User: A lone glutamate sits among the basic and hydrophobic side chains of a site on my target, an SCP2 domain-containing protein from Bacillaceae. What makes a 73-residue minibinder better against it?

Target sequence: MRERIDRFASEIQNKKHVLLLVNKLELCLKIEAESGTFYLSFKDGRVDFHETCMHAGYTASISGKDALLEQLFDGDLKLRQGVNMNHISTDCPFRSQLVLESLFYLARPLPV

Starting binder: SNISSKAIQKIMYTLRGVVGGEASPEEAKKELEKIKKEAEKAGEEDAVKAVEEAIKIIHSPKKLFKLMDKILQ

Here is the predicted structure of the unmutated complex.
């Protein structure tokens, strides 16, 4: 889990066009996995990965089994589909879910 | 004044495909025209306007990201 979340945060920071979607997102996202709890902070066009709780604005969460959350961060599982199938639980606002889903998709390495 | 959840999802998936390199602008225009006809039939004027703007800028990923950000507000 930790390695995939860190890779996701790094990929988003390296893709200038994707940063436009991050620029409007203000969210402290709690990731509740079987293997542990992780945090992603989206603020001021930046994404920061933490393993301890940060006090920085709105807090929402996503929860699921490790394998499903790993697929989510790999861009192999659409967030909206995971939520509709009850594989992923979240209290994120709907529009935030769409932004996150796009970030997960766009953070994928392009096929060579 | 707000675009419906269904229309937003369809528009976002189409634009994401273009900026992500999975779909050509030509393929996206065809899908966007289909979305536009559905939105016109449903009376969703804001969705129609968003689709029309998307078609105008379909070749500019930077402008497409700005539009995506705008319709998600």
């Amino acid at each position: 889990m930790r390695e995939r979340i860190d890779r996701f945060a790094s990929e988003i920071q390296n893709k200038k066009h994707v940063l436009l979607l991050v620029n409007k997102l203000e969210l402290c996202l709690k990731i509740e996995a079987e293997s542990g709890t992780f945090y992603l902070s989206f603020k001021d066009g930046r994404v920061d990965f933490h393993e301890t709780c940060m006090h920085a604005g709105y807090t929402a969460s996503i929860s699921g089994k490790d394998a499903l959350l790993e697929q989510l961060f790999d861009g192999d599982l659409k967030l909206r589909q995971g939520v509709n199938m009850n594989h992923i639980s979240t209290d994120c606002p709907f529009r935030s879910q769409l932004v996150l889903e796009s970030l997960f998709y766009l953070a994928r390495p392009l096929p060579v | 004044s707000n675009i419906s959840s269904k229309a937003i999802q369809k528009i976002m998936y189409t634009l994401r495909g273009v900026v992500g390199g999975e779909a050509s602008p030509e393929e996206a225009k065809k899908e966007l025209e289909k979305i536009k006809k559905e939105a016109e039939k449903a009376g969703e004027e804001d969705a129609v306007k968003a689709v029309e703007e998307a078609i105008k800028i379909i070749h500019s990923p930077k402008k497409l990201f700005k539009l995506m950000d705008k319709i998600l507000q």

Reply: Every structure and binding effect here is computed, and none is measured. Each variant is built on and compared with the reference, meaning the best design so far.

User: What does I8->W do in the binder's first helix?

Reply: It is predicted to impair binding. Neither the start nor this variant has a reliable placement on the target, so contacts cannot explain why the larger ring fares worse.

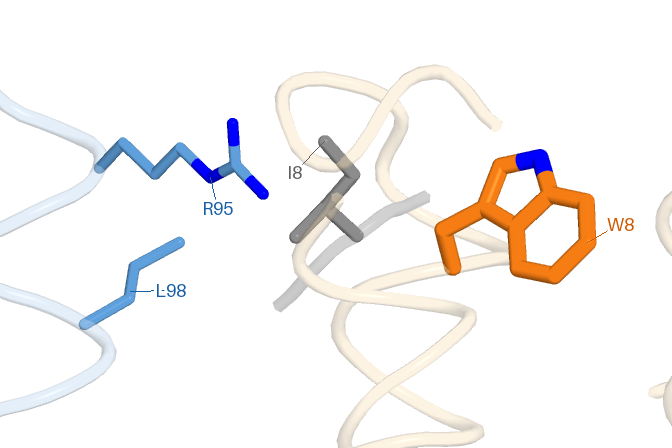
I8->W near target R95 and L98, with the old side chain gray, the new one orange and target residues blue. Each close-up shows one of several predicted models, with close polar atoms joined by dashes; the text follows the consensus of the predictions, so the two can differ.

User: And K62->Y, in helix 4?

Reply: This is expected to hurt. An aromatic ring replaces a flexible positive side chain, but the docking remains too uncertain to suggest a cause.

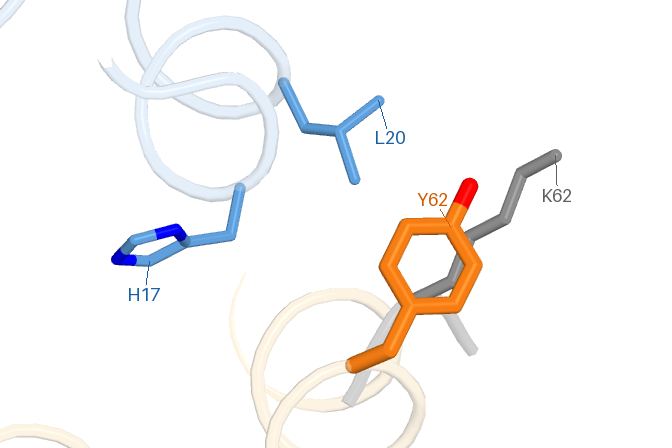
K62->Y with target H17 and L20.

User: How about L72->R in the same helix?

Reply: Arginine is predicted to diminish binding. It puts a charge at a hydrophobic position, again without a trustworthy model of the complex. The start remains the reference.

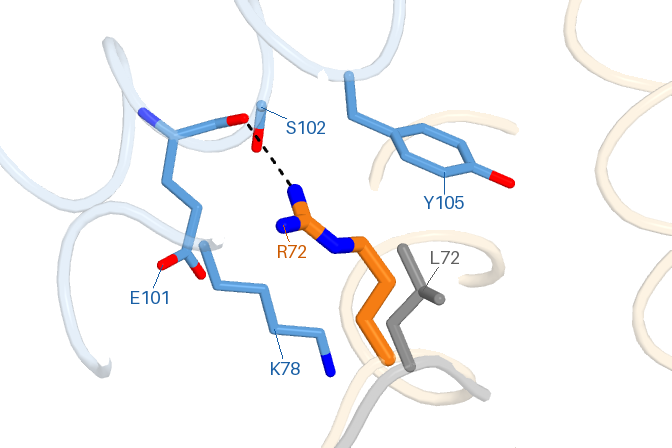
L72->R, with the old binder laid onto the new pose, near target K78, E101, S102 and Y105.

User: What happens with S5->D, early in helix 1?

Reply: It is predicted to boost binding greatly. The binder now takes a well-defined position, with its D5 resting against target F94 and forming a salt bridge with target R95. A negative carboxylate suits that positive neighbor and may help settle the docking. This variant becomes the reference.

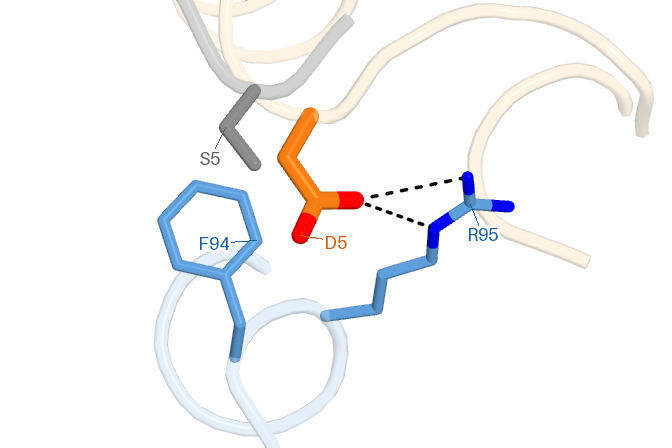
S5->D beside target F94 and R95.

User: What if that position changes again, with D5->Y?

Reply: That is expected to hurt. Tyrosine still lies against target F94 but cannot form the salt bridge with target R95. Binder I3 and I8 also lose their contacts with that arginine, and binder Q9 leaves F94, although the backbone of binder I71 gains a hydrogen bond to R95. The bulky, neutral ring seems to unsettle this end of helix 1, so D5 stays.

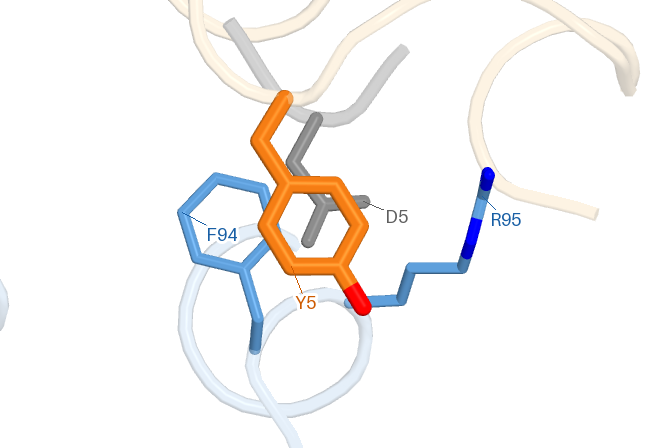
D5->Y beside target F94 and R95.

User: How does I8->L + D69->A fare?

Reply: The pair is predicted to improve binding. In helix 1, leucine keeps isoleucine's contact with target R95 and also reaches target L98. In helix 4, aspartate only grazes target L20, L21 and K24, whereas alanine sits against K24. Better hydrophobic contact and the removal of a charge near leucines are both plausible reasons, but their effects cannot be separated. Both substitutions carry forward.

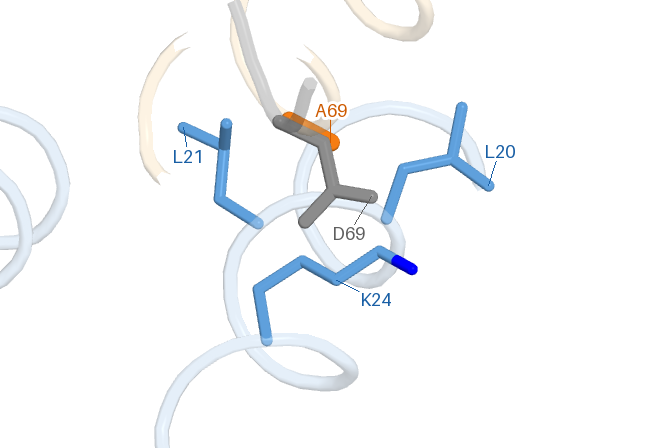
D69->A with target L20, L21 and K24.

User: What about M12->V, in helix 1?

Reply: Valine is expected to help, and it joins the reference. The contacts do not explain why: either side chain only brushes target S102. Binder D5 even loses its salt bridge with target R95, and binder A69 its contact with target K24, so neither interaction appears indispensable.

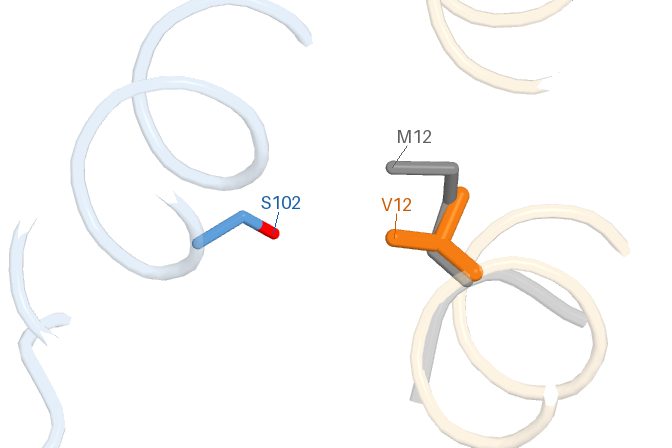
M12->V near target S102.

User: And a longer side chain, with A69->M?

Reply: This is predicted to diminish binding sharply. Alanine is only just in touch with target L20 and L21. Methionine presses against L21, but neighboring binder M68 loses its own contact with that leucine. The extra length may disturb how helix 4 sits.

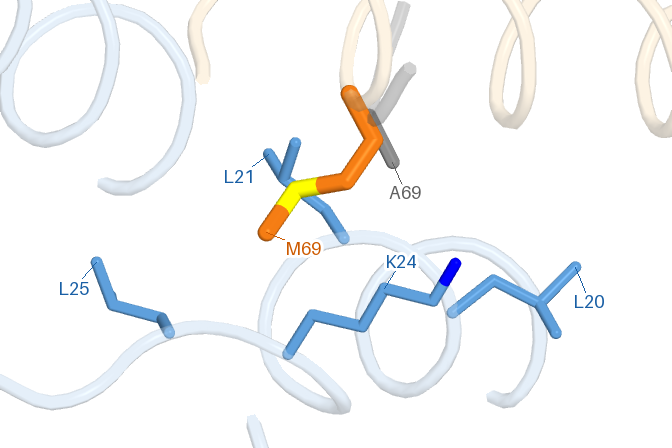
A69->M among target L20, L21, K24 and L25.

User: What does A69->F do?

Reply: It is expected to hurt badly too. The ring gives up alanine's light contact with target L20 and L21 and merely skims target V99 and L103. Binder M68 comes away from target L21, and binder Q73 from target K24. Both large replacements suggest that there is little room here, and A69 stays.

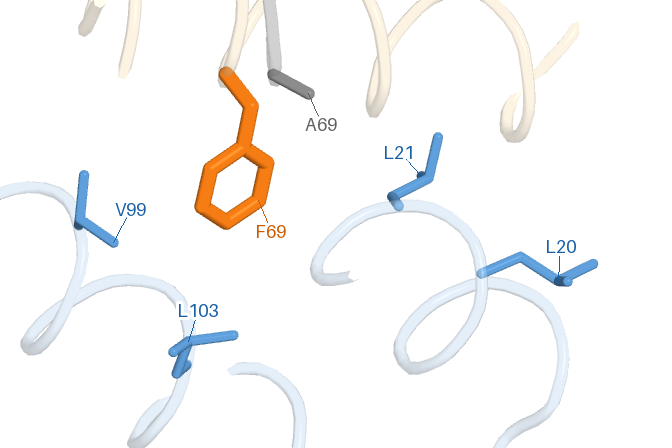
A69->F with target L20, L21, V99 and L103.

User: What comes of E22->D, in the loop after helix 1?

Reply: Predicted binding is essentially unchanged. Both acids lie against target Y105 and hydrogen-bond to it. Aspartate adds a salt bridge with target R108, while binder M68 loses contact with target L21. Either acid seems adequate, and the reference keeps E22.

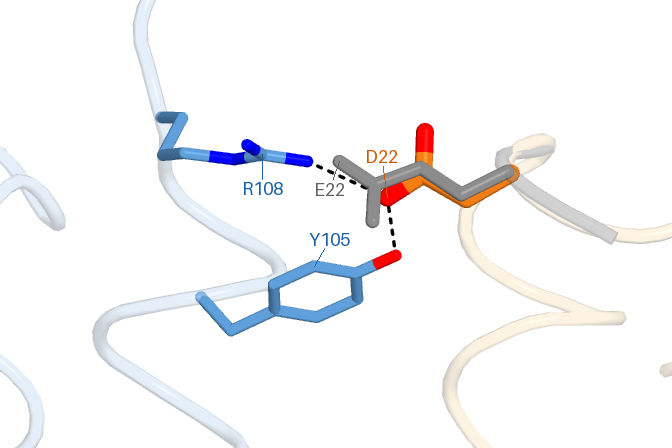
E22->D with target Y105 and R108.

User: How about R16->N + Q73->Y?

Reply: Together they are predicted to impair binding severely. Binder R16, in helix 1, lies along target E101, S102 and Y105, with a hydrogen bond to S102 and a salt bridge to E101, the site's lone glutamate. Asparagine keeps the S102 and Y105 contacts but loses E101, as does binder Y13.

At the binder's tail, tyrosine retains glutamine's contact with target K24, adds target L25 and V99, and hydrogen-bonds to the backbone of target L21. Losing the glutamate may outweigh those gains, though the pair does not isolate either substitution. Neither is kept.

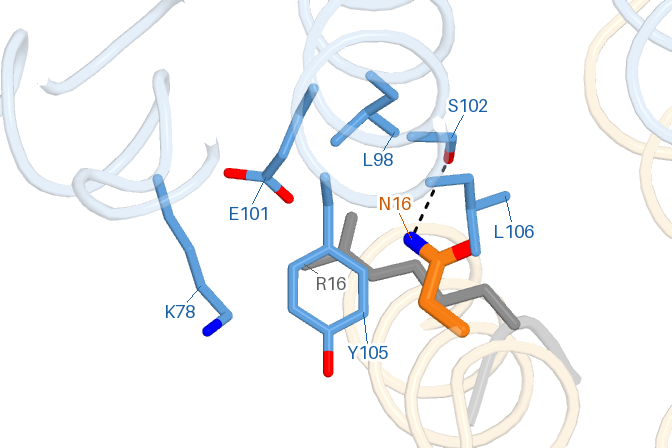
R16->N with target K78, E101, S102 and Y105.

User: What is the effect of I3->Y + Q73->D, near the binder's two ends?

Reply: This combination is expected to hurt. The backbone of binder I3 hydrogen-bonds to target R95, whereas tyrosine hardly meets that residue. Binder Q73 rests on target K24, but aspartate only grazes target K24 and R95, forming no salt bridge despite their opposite charge. Both ends seem to loosen, and either could be responsible.

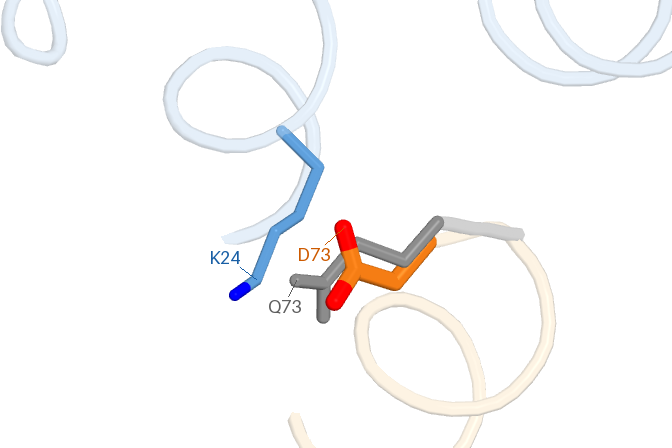
Q73->D near target K24.

User: And F65->N, in helix 4?

Reply: Binding is predicted to stay about level. Phenylalanine spreads across target H17, V18, L20, L21 and L106. Asparagine keeps L20 and L21 and hydrogen-bonds to the backbone of H17. Meanwhile, binder V19 reaches target L106 and binder K62 and K66 reach target L20, although binder M68 leaves target L21. The new contacts may offset the missing ring. The reference is unchanged.

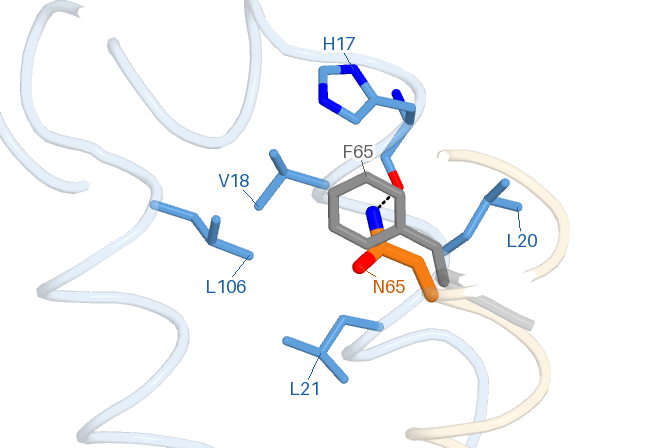
F65->N with target H17, V18, L20, L21 and L106.

User: What does R16->P do?

Reply: Proline is predicted to diminish binding greatly. Of arginine's contacts, it retains only target Y105, losing the salt bridge to target E101 and the hydrogen bond to target S102. Binder Y13 also loses its hydrogen bond to E101, and binder F65 parts from target L20 and L21. Proline lacks the backbone NH that a helix uses for hydrogen bonding, so distortion may add to the damage.

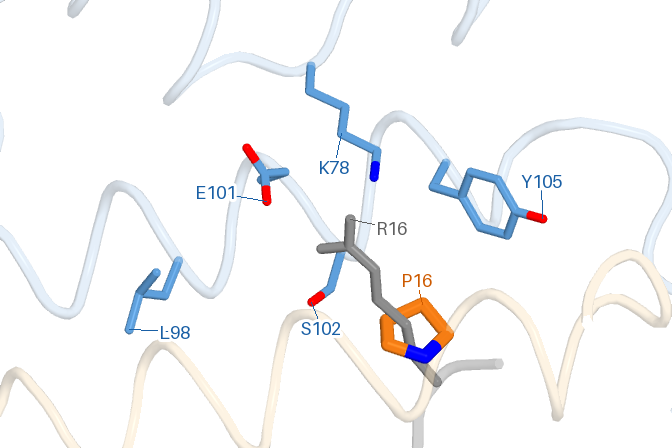
R16->P with target K78, L98, E101, S102 and Y105.

User: How does F65->T compare with the reference?

Reply: It is predicted to boost binding, and it carries forward. Threonine holds on to target L20 and L21 while giving up the ring's other contacts. Binder V19 gains target L106 and binder K66 gains target L20, while binder M68 loses target L21.

A smaller residue may let its neighbors settle closer. Asparagine brings similar shifts without a predicted gain, however, so size is not the whole explanation. Threonine's methyl group may suit the leucines better than an amide does.

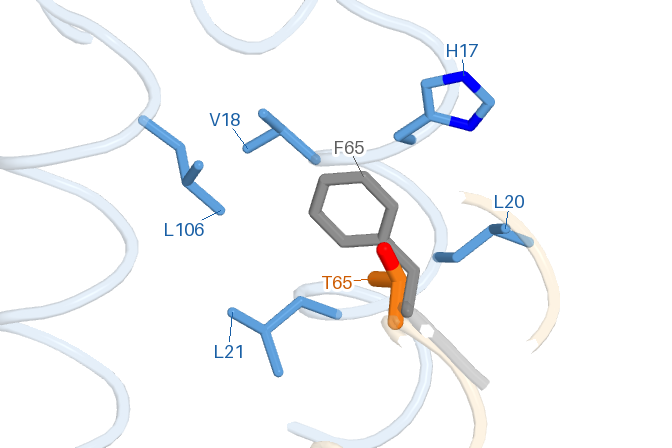
F65->T with target H17, V18, L20, L21 and L106.

User: What about A69->P + L72->V, both in helix 4?

Reply: They are expected to hurt. Proline touches target L21, as alanine does in the current reference. Valine keeps leucine's contacts with target R95 and V99 but loses target L98, and a backbone hydrogen bond to R95 shifts from binder I71 to binder V72. Reduced hydrophobic reach, helix strain from proline, or both could account for the result.

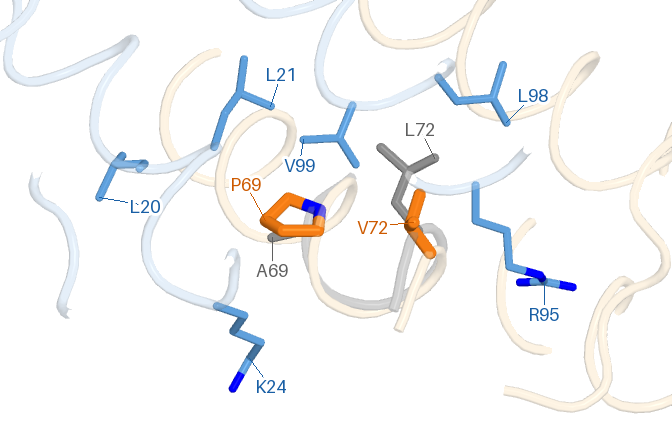
A69->P + L72->V with target L20, L21, K24, R95, L98 and V99.

User: What if a charge is reversed, with R16->E?

Reply: The reversal is predicted to impair binding strongly. Arginine pairs with target E101 while sitting near the like charge of target K78. Glutamate does the opposite, bridging to K78 and placing its negative charge near E101. The hydrogen bond to target S102 and the contact with target Y105 survive, which suggests that complementing E101 matters more than complementing K78. R16 stays.

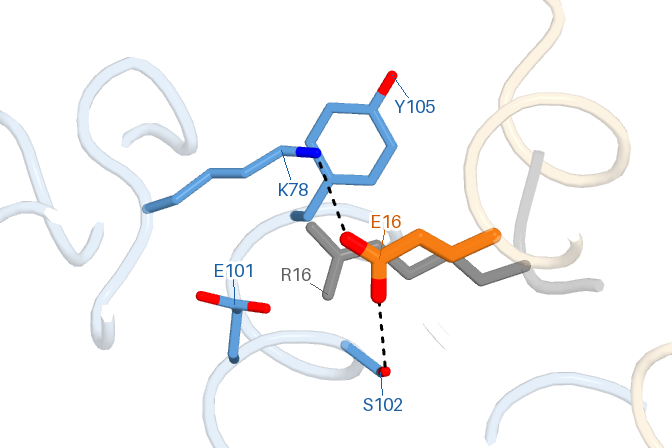
R16->E with target K78, E101, S102 and Y105.

User: And E22->P + L72->K?

Reply: This pair is expected to hurt a great deal. Proline loses glutamate's hydrogen bond to target Y105 and scarcely touches the ring, though the backbone of binder G21 picks up a bond to it. Lysine keeps contact with target L98 and V99, loses target R95, and hydrogen-bonds to target S102, while binder R16 loses its own bond there. The cost could come from the altered loop, from a charge beside hydrophobic residues, or from both.

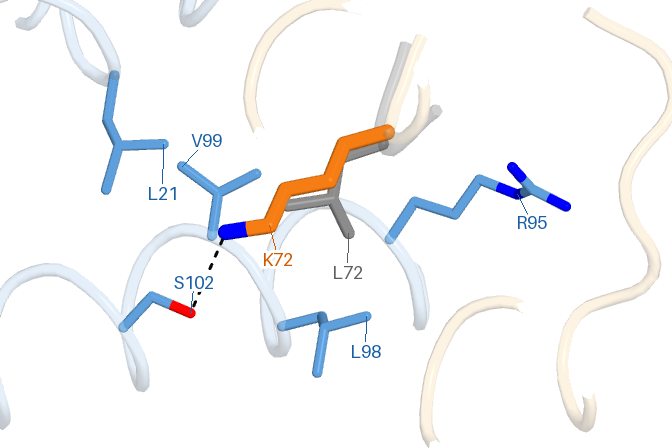
L72->K with target L21, R95, L98, V99 and S102.

User: Which design comes out best overall?

Reply: The design carrying S5->D + I8->L + M12->V + F65->T + D69->A does. It is predicted to bind far better than the start, and its interface is modelled with confidence.

Its sequence is: SNISDKALQKIVYTLRGVVGGEASPEEAKKELEKIKKEAEKAGEEDAVKAVEEAIKIIHSPKKLTKLMAKILQ

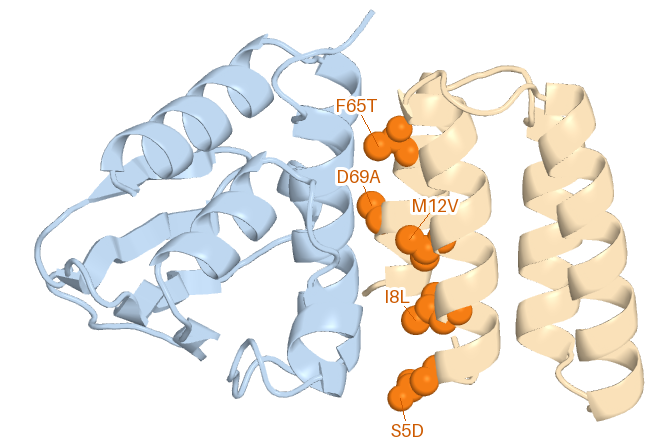
The whole final complex, with the target pale blue, the binder pale orange and side chains that differ from the start as orange spheres.

User: So what does this target want from a binder?

Reply: The predictions favor an interface carried by binder helices 1 and 4. At its polar center, they favor arginine at binder position 16, facing target E101, S102 and Y105, with binder Y13 also hydrogen-bonding to the glutamate. Either acid at binder position 22 suits target Y105.

Near target F94 and R95, aspartate is preferred at binder position 5 over serine or tyrosine, although its salt bridge is absent from the final model. Leucines at binder positions 8 and 72 cover target R95 and L98, with the latter also reaching target V99. Valine is favored over methionine at binder position 12, for reasons the contacts leave open. Against target L20 and L21, compact side chains fare best: threonine at binder position 65 and alanine at 69.

The predictions argue most clearly against bulk at binder position 69 and against proline or a negative charge at 16. Variants with a positive charge at binder position 72 also fare worse, though that evidence comes from an uncertain docking and a paired substitution.